Q: The target is a BON domain-containing protein from Burkholderiaceae, possibly just one domain of it: MTTENDMERIAVSANYEAVQYGKTVTGHVEFVARVADGSQGYDLTTRAQRAVARRLRVRVADVKILGVMSS

The starting binder is this nanobody: EVQLVESGGGVVQPGGSLRLSCAASGFTFSSYSMSWVRQAPGKGPEWVSSIEAEGGDLYYADSVKGRFTISRDNSKNTLYLQMNSLRPEDTALYYCAREDKDDPYDFDKSSQGTLVTVSS

Predicted starting complex, target first:
Amino acid sequence: MTTENDMERIAVSANYEAVQYGKTVTGHVEFVARVADGSQGYDLTTRAQRAVARRLRVRVADVKILGVMSS
Amino acid sequence: EVQLVESGGGVVQPGGSLRLSCAASGFTFSSYSMSWVRQAPGKGPEWVSSIEAEGGDLYYADSVKGRFTISRDNSKNTLYLQMNSLRPEDTALYYCAREDKDDPYDFDKSSQGTLVTVSS
Repeated sequence: MTTENDMERIAVSANYEAVQYGKTVTGHVEFVARVADGSQGYDLTTRAQRAVARRLRVRVADVKILGVMSS
Repeated sequence: EVQLVESGGGVVQPGGSLRLSCAASGFTFSSYSMSWVRQAPGKGPEWVSSIEAEGGDLYYADSVKGRFTISRDNSKNTLYLQMNSLRPEDTALYYCAREDKDDPYDFDKSSQGTLVTVSS
């Protein structure tokens, strides 16, 4: 938990709206984000968009993140 | 030449475990996000899990969350998938894939696949 080799990871969840096969879909995605000390501009929104793109096999540009929560 | 070679498949009882490996060569492994994908007989490909190159973020499909663990060892150029609590519905051809750097839903290289059969 306190060493660099343990790599700090946090659970992240996000609600999304996306276009899949021409249809608007909404949903929820969860992933585990690796957080490094001193990371400025750490953008969980972009990482959530990529998570949705993988899950739905859609372009990142077709995903809108509605809210992000981390714990 | 870019190569991805997987191993570790086989036949296992329900509730059992397997660890898949994917050895990479011909590219800078540490700079690419990597995925595991499976294809059950007669079905289309299903994304299973991904691990980011930078950041080290981990992603799982809902069907495997809590049972499978993706990891990588960049010093050995190897991607892993630890599969626990296996079920018959996990039976599939499993392959690893290198994600395109711009579009994570797109795979620019994939391995041939290793068969995992979960059967009594």

Where does it sit?

A: It covers a target helix bearing Arg47, Arg50, Arg54 and Arg55, the following loop from Arg57 to Val60, and strand residues Arg9 and Glu30 to Arg34. Every residue written as Arg is the target's, and numbering runs sequentially along each chain, without an antibody scheme. All structures and effects on binding are computed, not measured.

Q: What happens with G55M and D57I?

A: The binder's Gly55 grazes Arg34, while its Asp57 rests on target Ala33, hydrogen-bonds to the Arg34 backbone and forms a salt bridge with Arg47. The candidate is predicted to bind far worse than the start. It has no reliable pose, but losing the aspartate's polar contacts is a plausible cause.

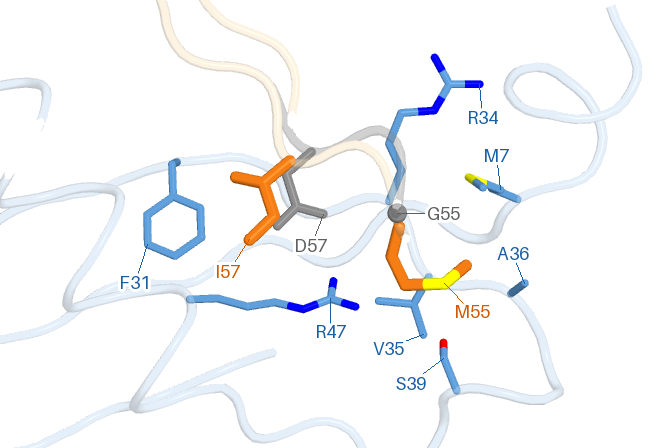
G55M and D57I near target Arg34 and Arg47, with old side chains gray, new ones orange and target residues blue. Here and below, any dashes link polar atoms that lie close in one sampled model; a bond that most other predictions lack is treated as absent in the text.

Q: And G55Q with D57V?

A: The same contacts with target Ala33, Arg34 and Arg47 are at stake. Predicted affinity decreases sharply, and no dependable pose emerges. Valine cannot pair with arginine either, though the glutamine may share the blame.

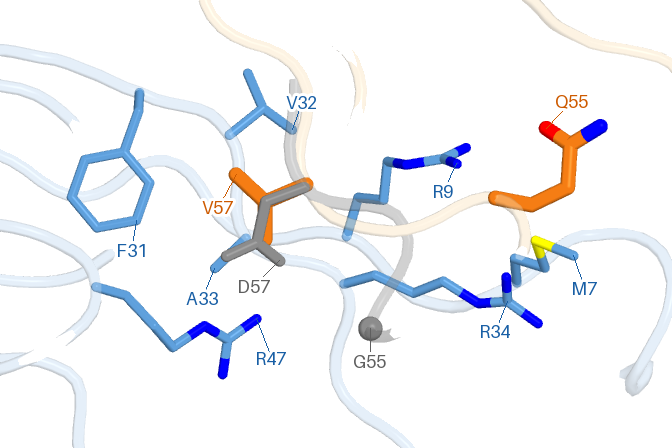
G55Q and D57V overlaid on the earlier pose, near target Ala33, Arg34 and Arg47.

Q: What about Y59W?

A: The binder's Tyr59 lies against target Phe31, Ala51 and Arg54. Tryptophan comes out far behind in the prediction. Its placement is uncertain, but the double ring may be too bulky for this spot between strand and helix.

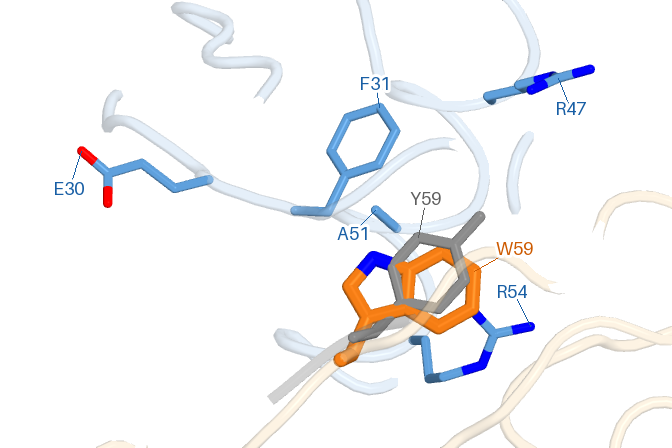
Y59W beside target Phe31, Ala51 and Arg54.

Q: What do S50D and D57E do?

A: The binder's Ser50 touches and hydrogen-bonds to Arg54, and its Asp57 meets target Ala33 and Arg34 while pairing with Arg47. This is a far poorer predicted binder, without a trustworthy pose, so the start remains the running best. Acids apparently need the right position and reach, even among arginines, though the effects of the two changes cannot be separated.

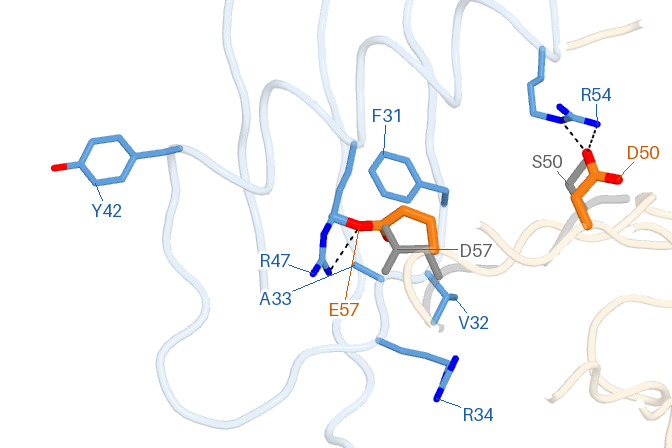
S50D and D57E near target Arg34, Arg47 and Arg54.

Q: And Y59H?

A: This replaces the binder's Tyr59, which rests against target Phe31, Ala51 and Arg54. The candidate is predicted to bind better and becomes the running best. Histidine keeps all three contacts and adds a hydrogen bond to Arg54. The backbones of binder Gly55 and Tyr60 also gain hydrogen bonds to Arg34 and Arg55, respectively, so a smaller side chain may let this stretch settle closer.

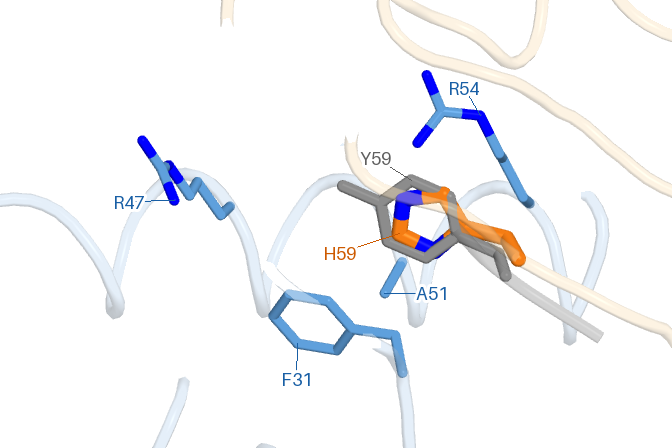
Y59H beside target Phe31, Ala51 and Arg54.

Q: With Y59H in place, what does E99I do?

A: The binder's Glu99 forms salt bridges with Arg50 and Arg54. Predicted affinity decreases greatly. No pose is reliable, but isoleucine would presumably leave those charges less well compensated.

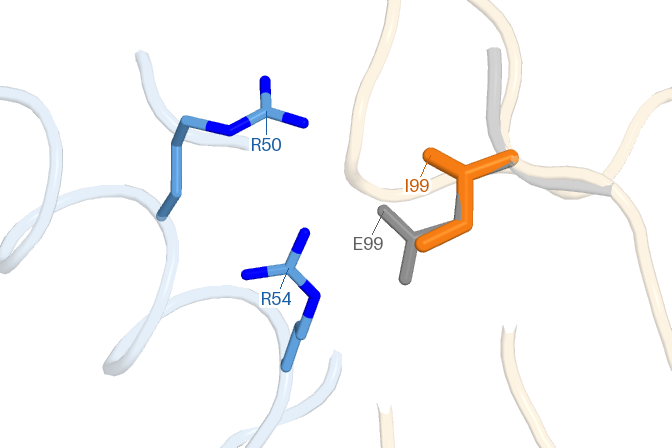
E99I overlaid on the earlier pose, near target Arg50 and Arg54.

Q: How about G55K with H59Y?

A: Binder Gly55 bonds through its backbone to Arg34, and His59 touches target Phe31 and Ala51 while bonding to Arg54. The candidate comes out behind in the prediction. Lysine lands against the like-charged Arg47, and tyrosine lacks the Arg54 hydrogen bond. The binder also loses the links from Tyr60 to Arg55 and from Glu99 to Arg50. Both repulsion and the larger ring could contribute.

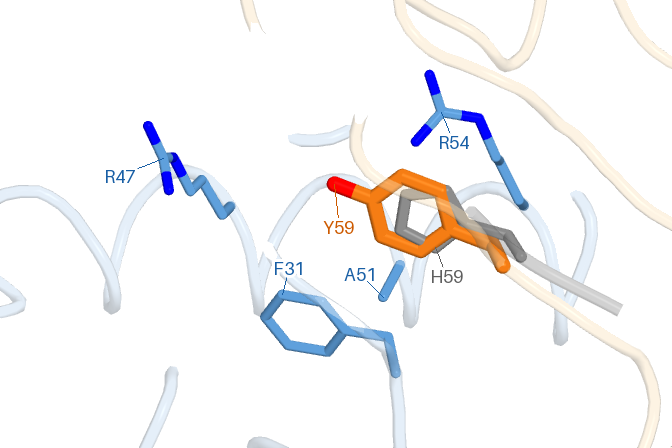
H59Y beside target Phe31, Ala51 and Arg54.

Q: What do D102G and Y105Q do?

A: Binder Asp102 only brushes target Arg50 and Val60. Binder Tyr105 lies along target Arg57, Val58 and Arg59, with a backbone hydrogen bond to Arg57. Predicted affinity increases, and both changes join the running best. Glycine remains marginal, and glutamine keeps only the packing on Arg57 and Val58, so the contacts do not explain the gain.

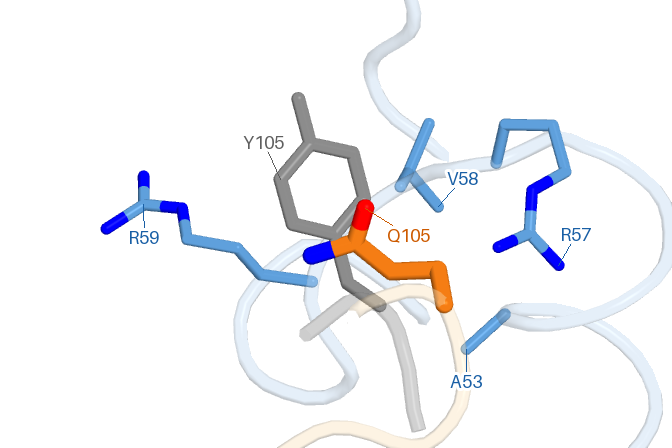
Y105Q beside target Arg57, Val58 and Arg59.

Q: And H59Y with F107Y?

A: Binder His59 still meets target Phe31, Ala51 and Arg54, while binder Phe107 hardly reaches Arg57. The pair is predicted to bind much worse. The new Tyr107 touches and hydrogen-bonds to Arg57, but Tyr59 gives up the bond to Arg54. That fits the earlier preference for histidine, although Tyr107 may also carry a cost in this combination.

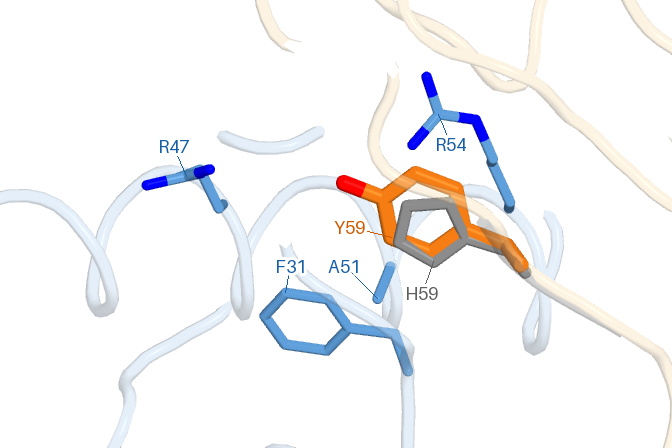
H59Y among target Phe31, Arg47, Ala51 and Arg54.

Q: What about E99W with P104W?

A: Binder Glu99 pairs with Arg50 and Arg54, and Pro104 nestles against target Arg50, Ala53, Arg54 and Val60. The candidate falls far behind in the prediction, with no settled pose. Lost charge and added bulk are both plausible reasons.

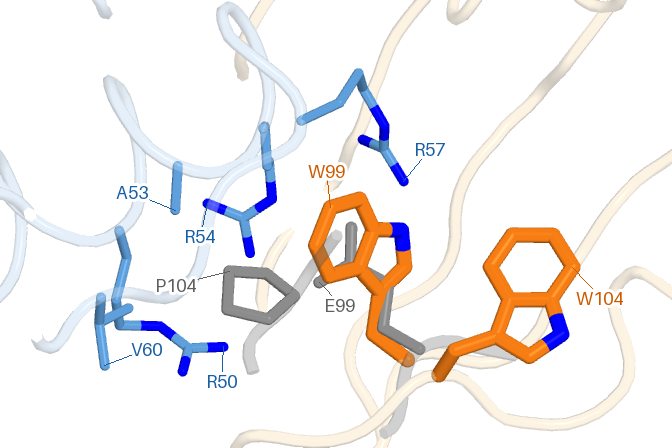
E99W and P104W overlaid on the earlier pose, near target Arg50, Ala53, Arg54 and Val60.

Q: And P104R with Q105Y?

A: Binder Pro104 occupies that same patch, and Gln105 touches target Arg57 and Val58. This is a much poorer predicted binder that cannot be placed with confidence. A positive side chain near Arg50 and Arg54 is probably repelled, though its effect is not isolated.

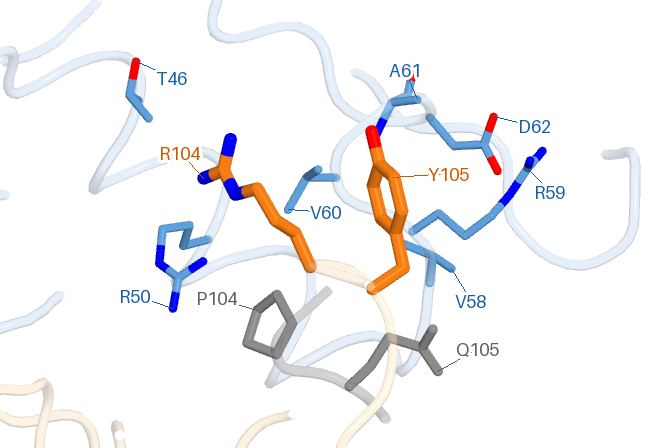
P104R and Q105Y overlaid on the earlier pose, near target Arg50, Val58 and Val60.

Q: How do S50D and G55W fare?

A: Binder Ser50 hydrogen-bonds to Arg54, and Gly55 now only skims Arg34. Predicted affinity decreases steeply, and there is no credible pose. Aspartate may fit poorly at position 50, or the binder's loop may need glycine's flexibility.

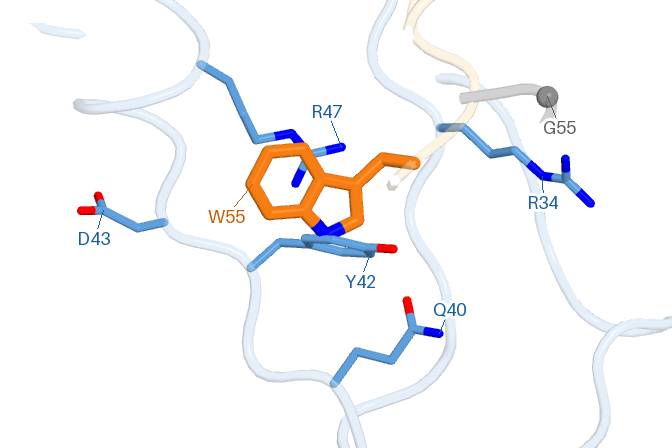
G55W overlaid on the earlier pose, near target Arg34, Tyr42 and Arg47.

Q: What about H59I with D106E?

A: Binder His59 contacts target Phe31, Ala51 and Arg54, whereas binder Asp106 has no steady partner. Predicted affinity is about unchanged, so the running best stays. Isoleucine keeps the Phe31 and Ala51 contacts, and glutamate grazes Arg57. Hydrogen bonds from binder positions 50, 59 and 103 disappear, while its Glu52 gains packing on Arg54. Compact packing at 59 may matter more than the hydrogen bond, unless D106E compensates.

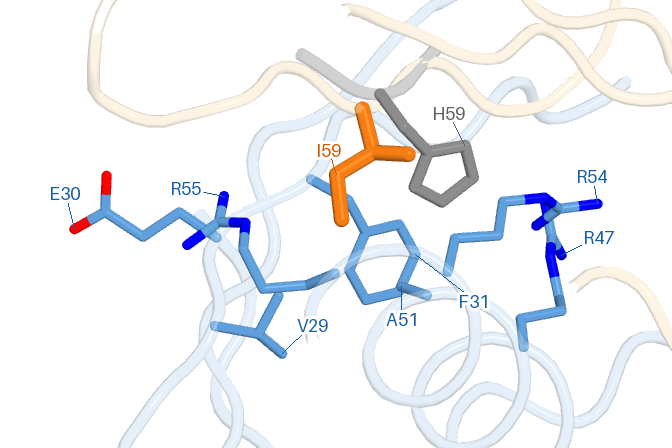
H59I beside target Phe31, Ala51 and Arg54.

Q: What does D103L do?

A: Binder Asp103 leans on Arg59 and hydrogen-bonds to the backbone of target Val60. The candidate is predicted to bind far worse. Leucine makes no lasting contact, and the binder also loses His59's bond to Arg54 and Pro104's packing on Arg50. The aspartate probably anchors its loop through a bond that leucine's side chain cannot make.

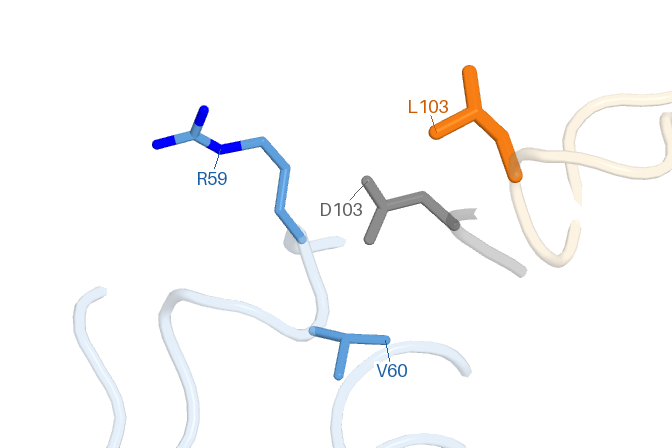
D103L beside target Arg59 and Val60.

Q: And S33G with F107Y?

A: Binder Ser33 lightly touches Arg50 and Arg54, as binder Phe107 does Arg57. The pair comes out ahead in the prediction and is carried forward. Neither new residue contacts the target steadily, but binder Gln105 gains a hydrogen bond to the backbone of target Val58. The benefit may be an indirect adjustment of the loop, and neither change can be credited alone.

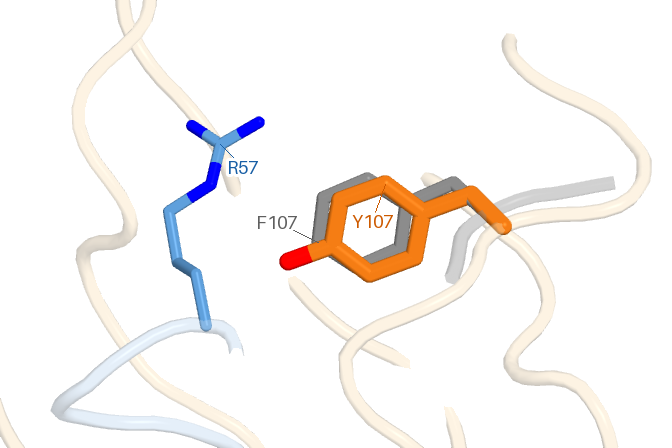
F107Y near target Arg57.

Q: What about E52D with Q105Y?

A: Binder Glu52 bridges Arg50 and Arg54, and Gln105 touches target Arg57 and Val58, bonding to the latter's backbone. Predicted affinity decreases greatly. The shorter aspartate pairs only with Arg54, and tyrosine keeps the packing without the hydrogen bond. These losses seem to outweigh a new backbone bond from binder Gly102 to Arg50.

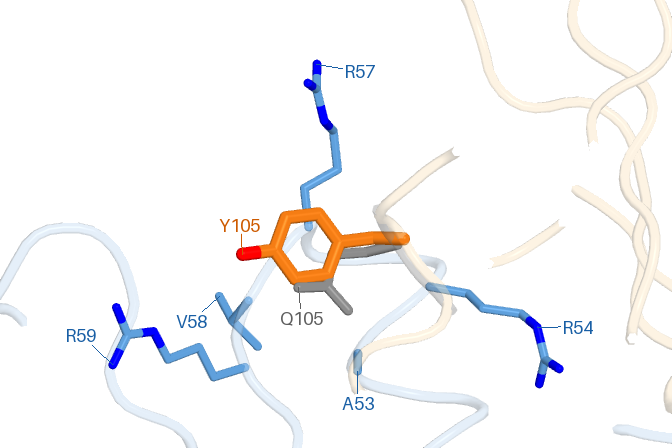
Q105Y beside target Arg57, Val58 and Arg59.

Q: And P104W by itself?

A: Binder Pro104 sits against target Arg50, Ala53, Arg54 and Val60. Tryptophan makes a far poorer predicted binder. It touches only Arg57, and binder Lys101 and Asp103 lose their hydrogen bonds to the target. Proline probably both fits this patch and holds the loop in shape.

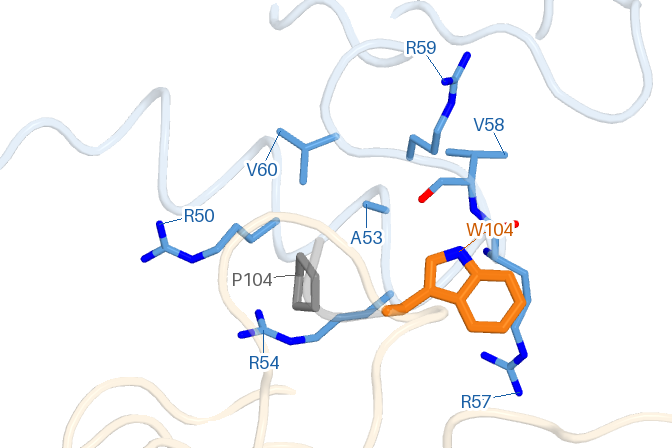
P104W near target Arg50, Ala53, Arg54, Arg57 and Val60.

Q: Which design is best overall?

A: The one carrying S33G, Y59H, D102G, Y105Q and F107Y, which has a confidently modelled interface and is predicted to bind far better than the start: EVQLVESGGGVVQPGGSLRLSCAASGFTFSSYGMSWVRQAPGKGPEWVSSIEAEGGDLHYADSVKGRFTISRDNSKNTLYLQMNSLRPEDTALYYCAREDKGDPQDYDKSSQGTLVTVSS

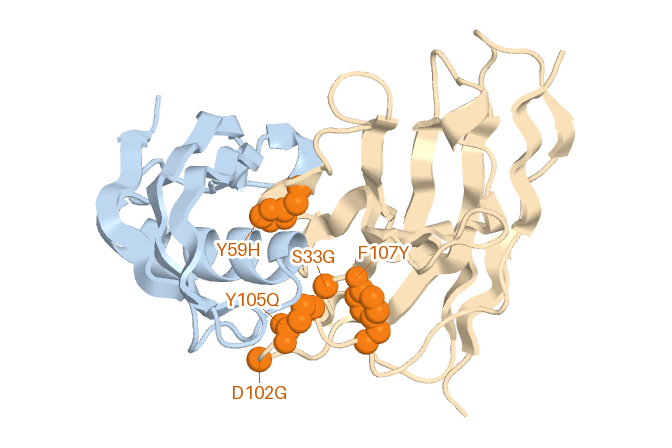
The final complex, with the target pale blue, the binder pale orange and side chains that differ from the start as orange spheres.

Q: What does this target want from a binder?

A: The predictions favor precisely placed binder acids facing the target's arginines: Glu52 with Arg50 and Arg54, Asp57 with Arg47, Asp62 with Arg55, and Glu99 with Arg54. They also favor hydrogen bonds to the target's backbone, from binder Asp57 and Leu58 along the strand and from Asp103 and Gln105 along the loop. Packing comes from binder Trp47, Pro104 and a compact residue at 59, where histidine is the best supported.

They disfavor replacing the binder's acids at 99 or 103 with hydrophobic residues, and putting tryptophan at 59 or 104. Replacing its Gly55 or Asp57, shortening Glu52, placing aspartate at 50 and adding positive charge near the target's arginines also look unfavorable, though that evidence comes only from paired changes.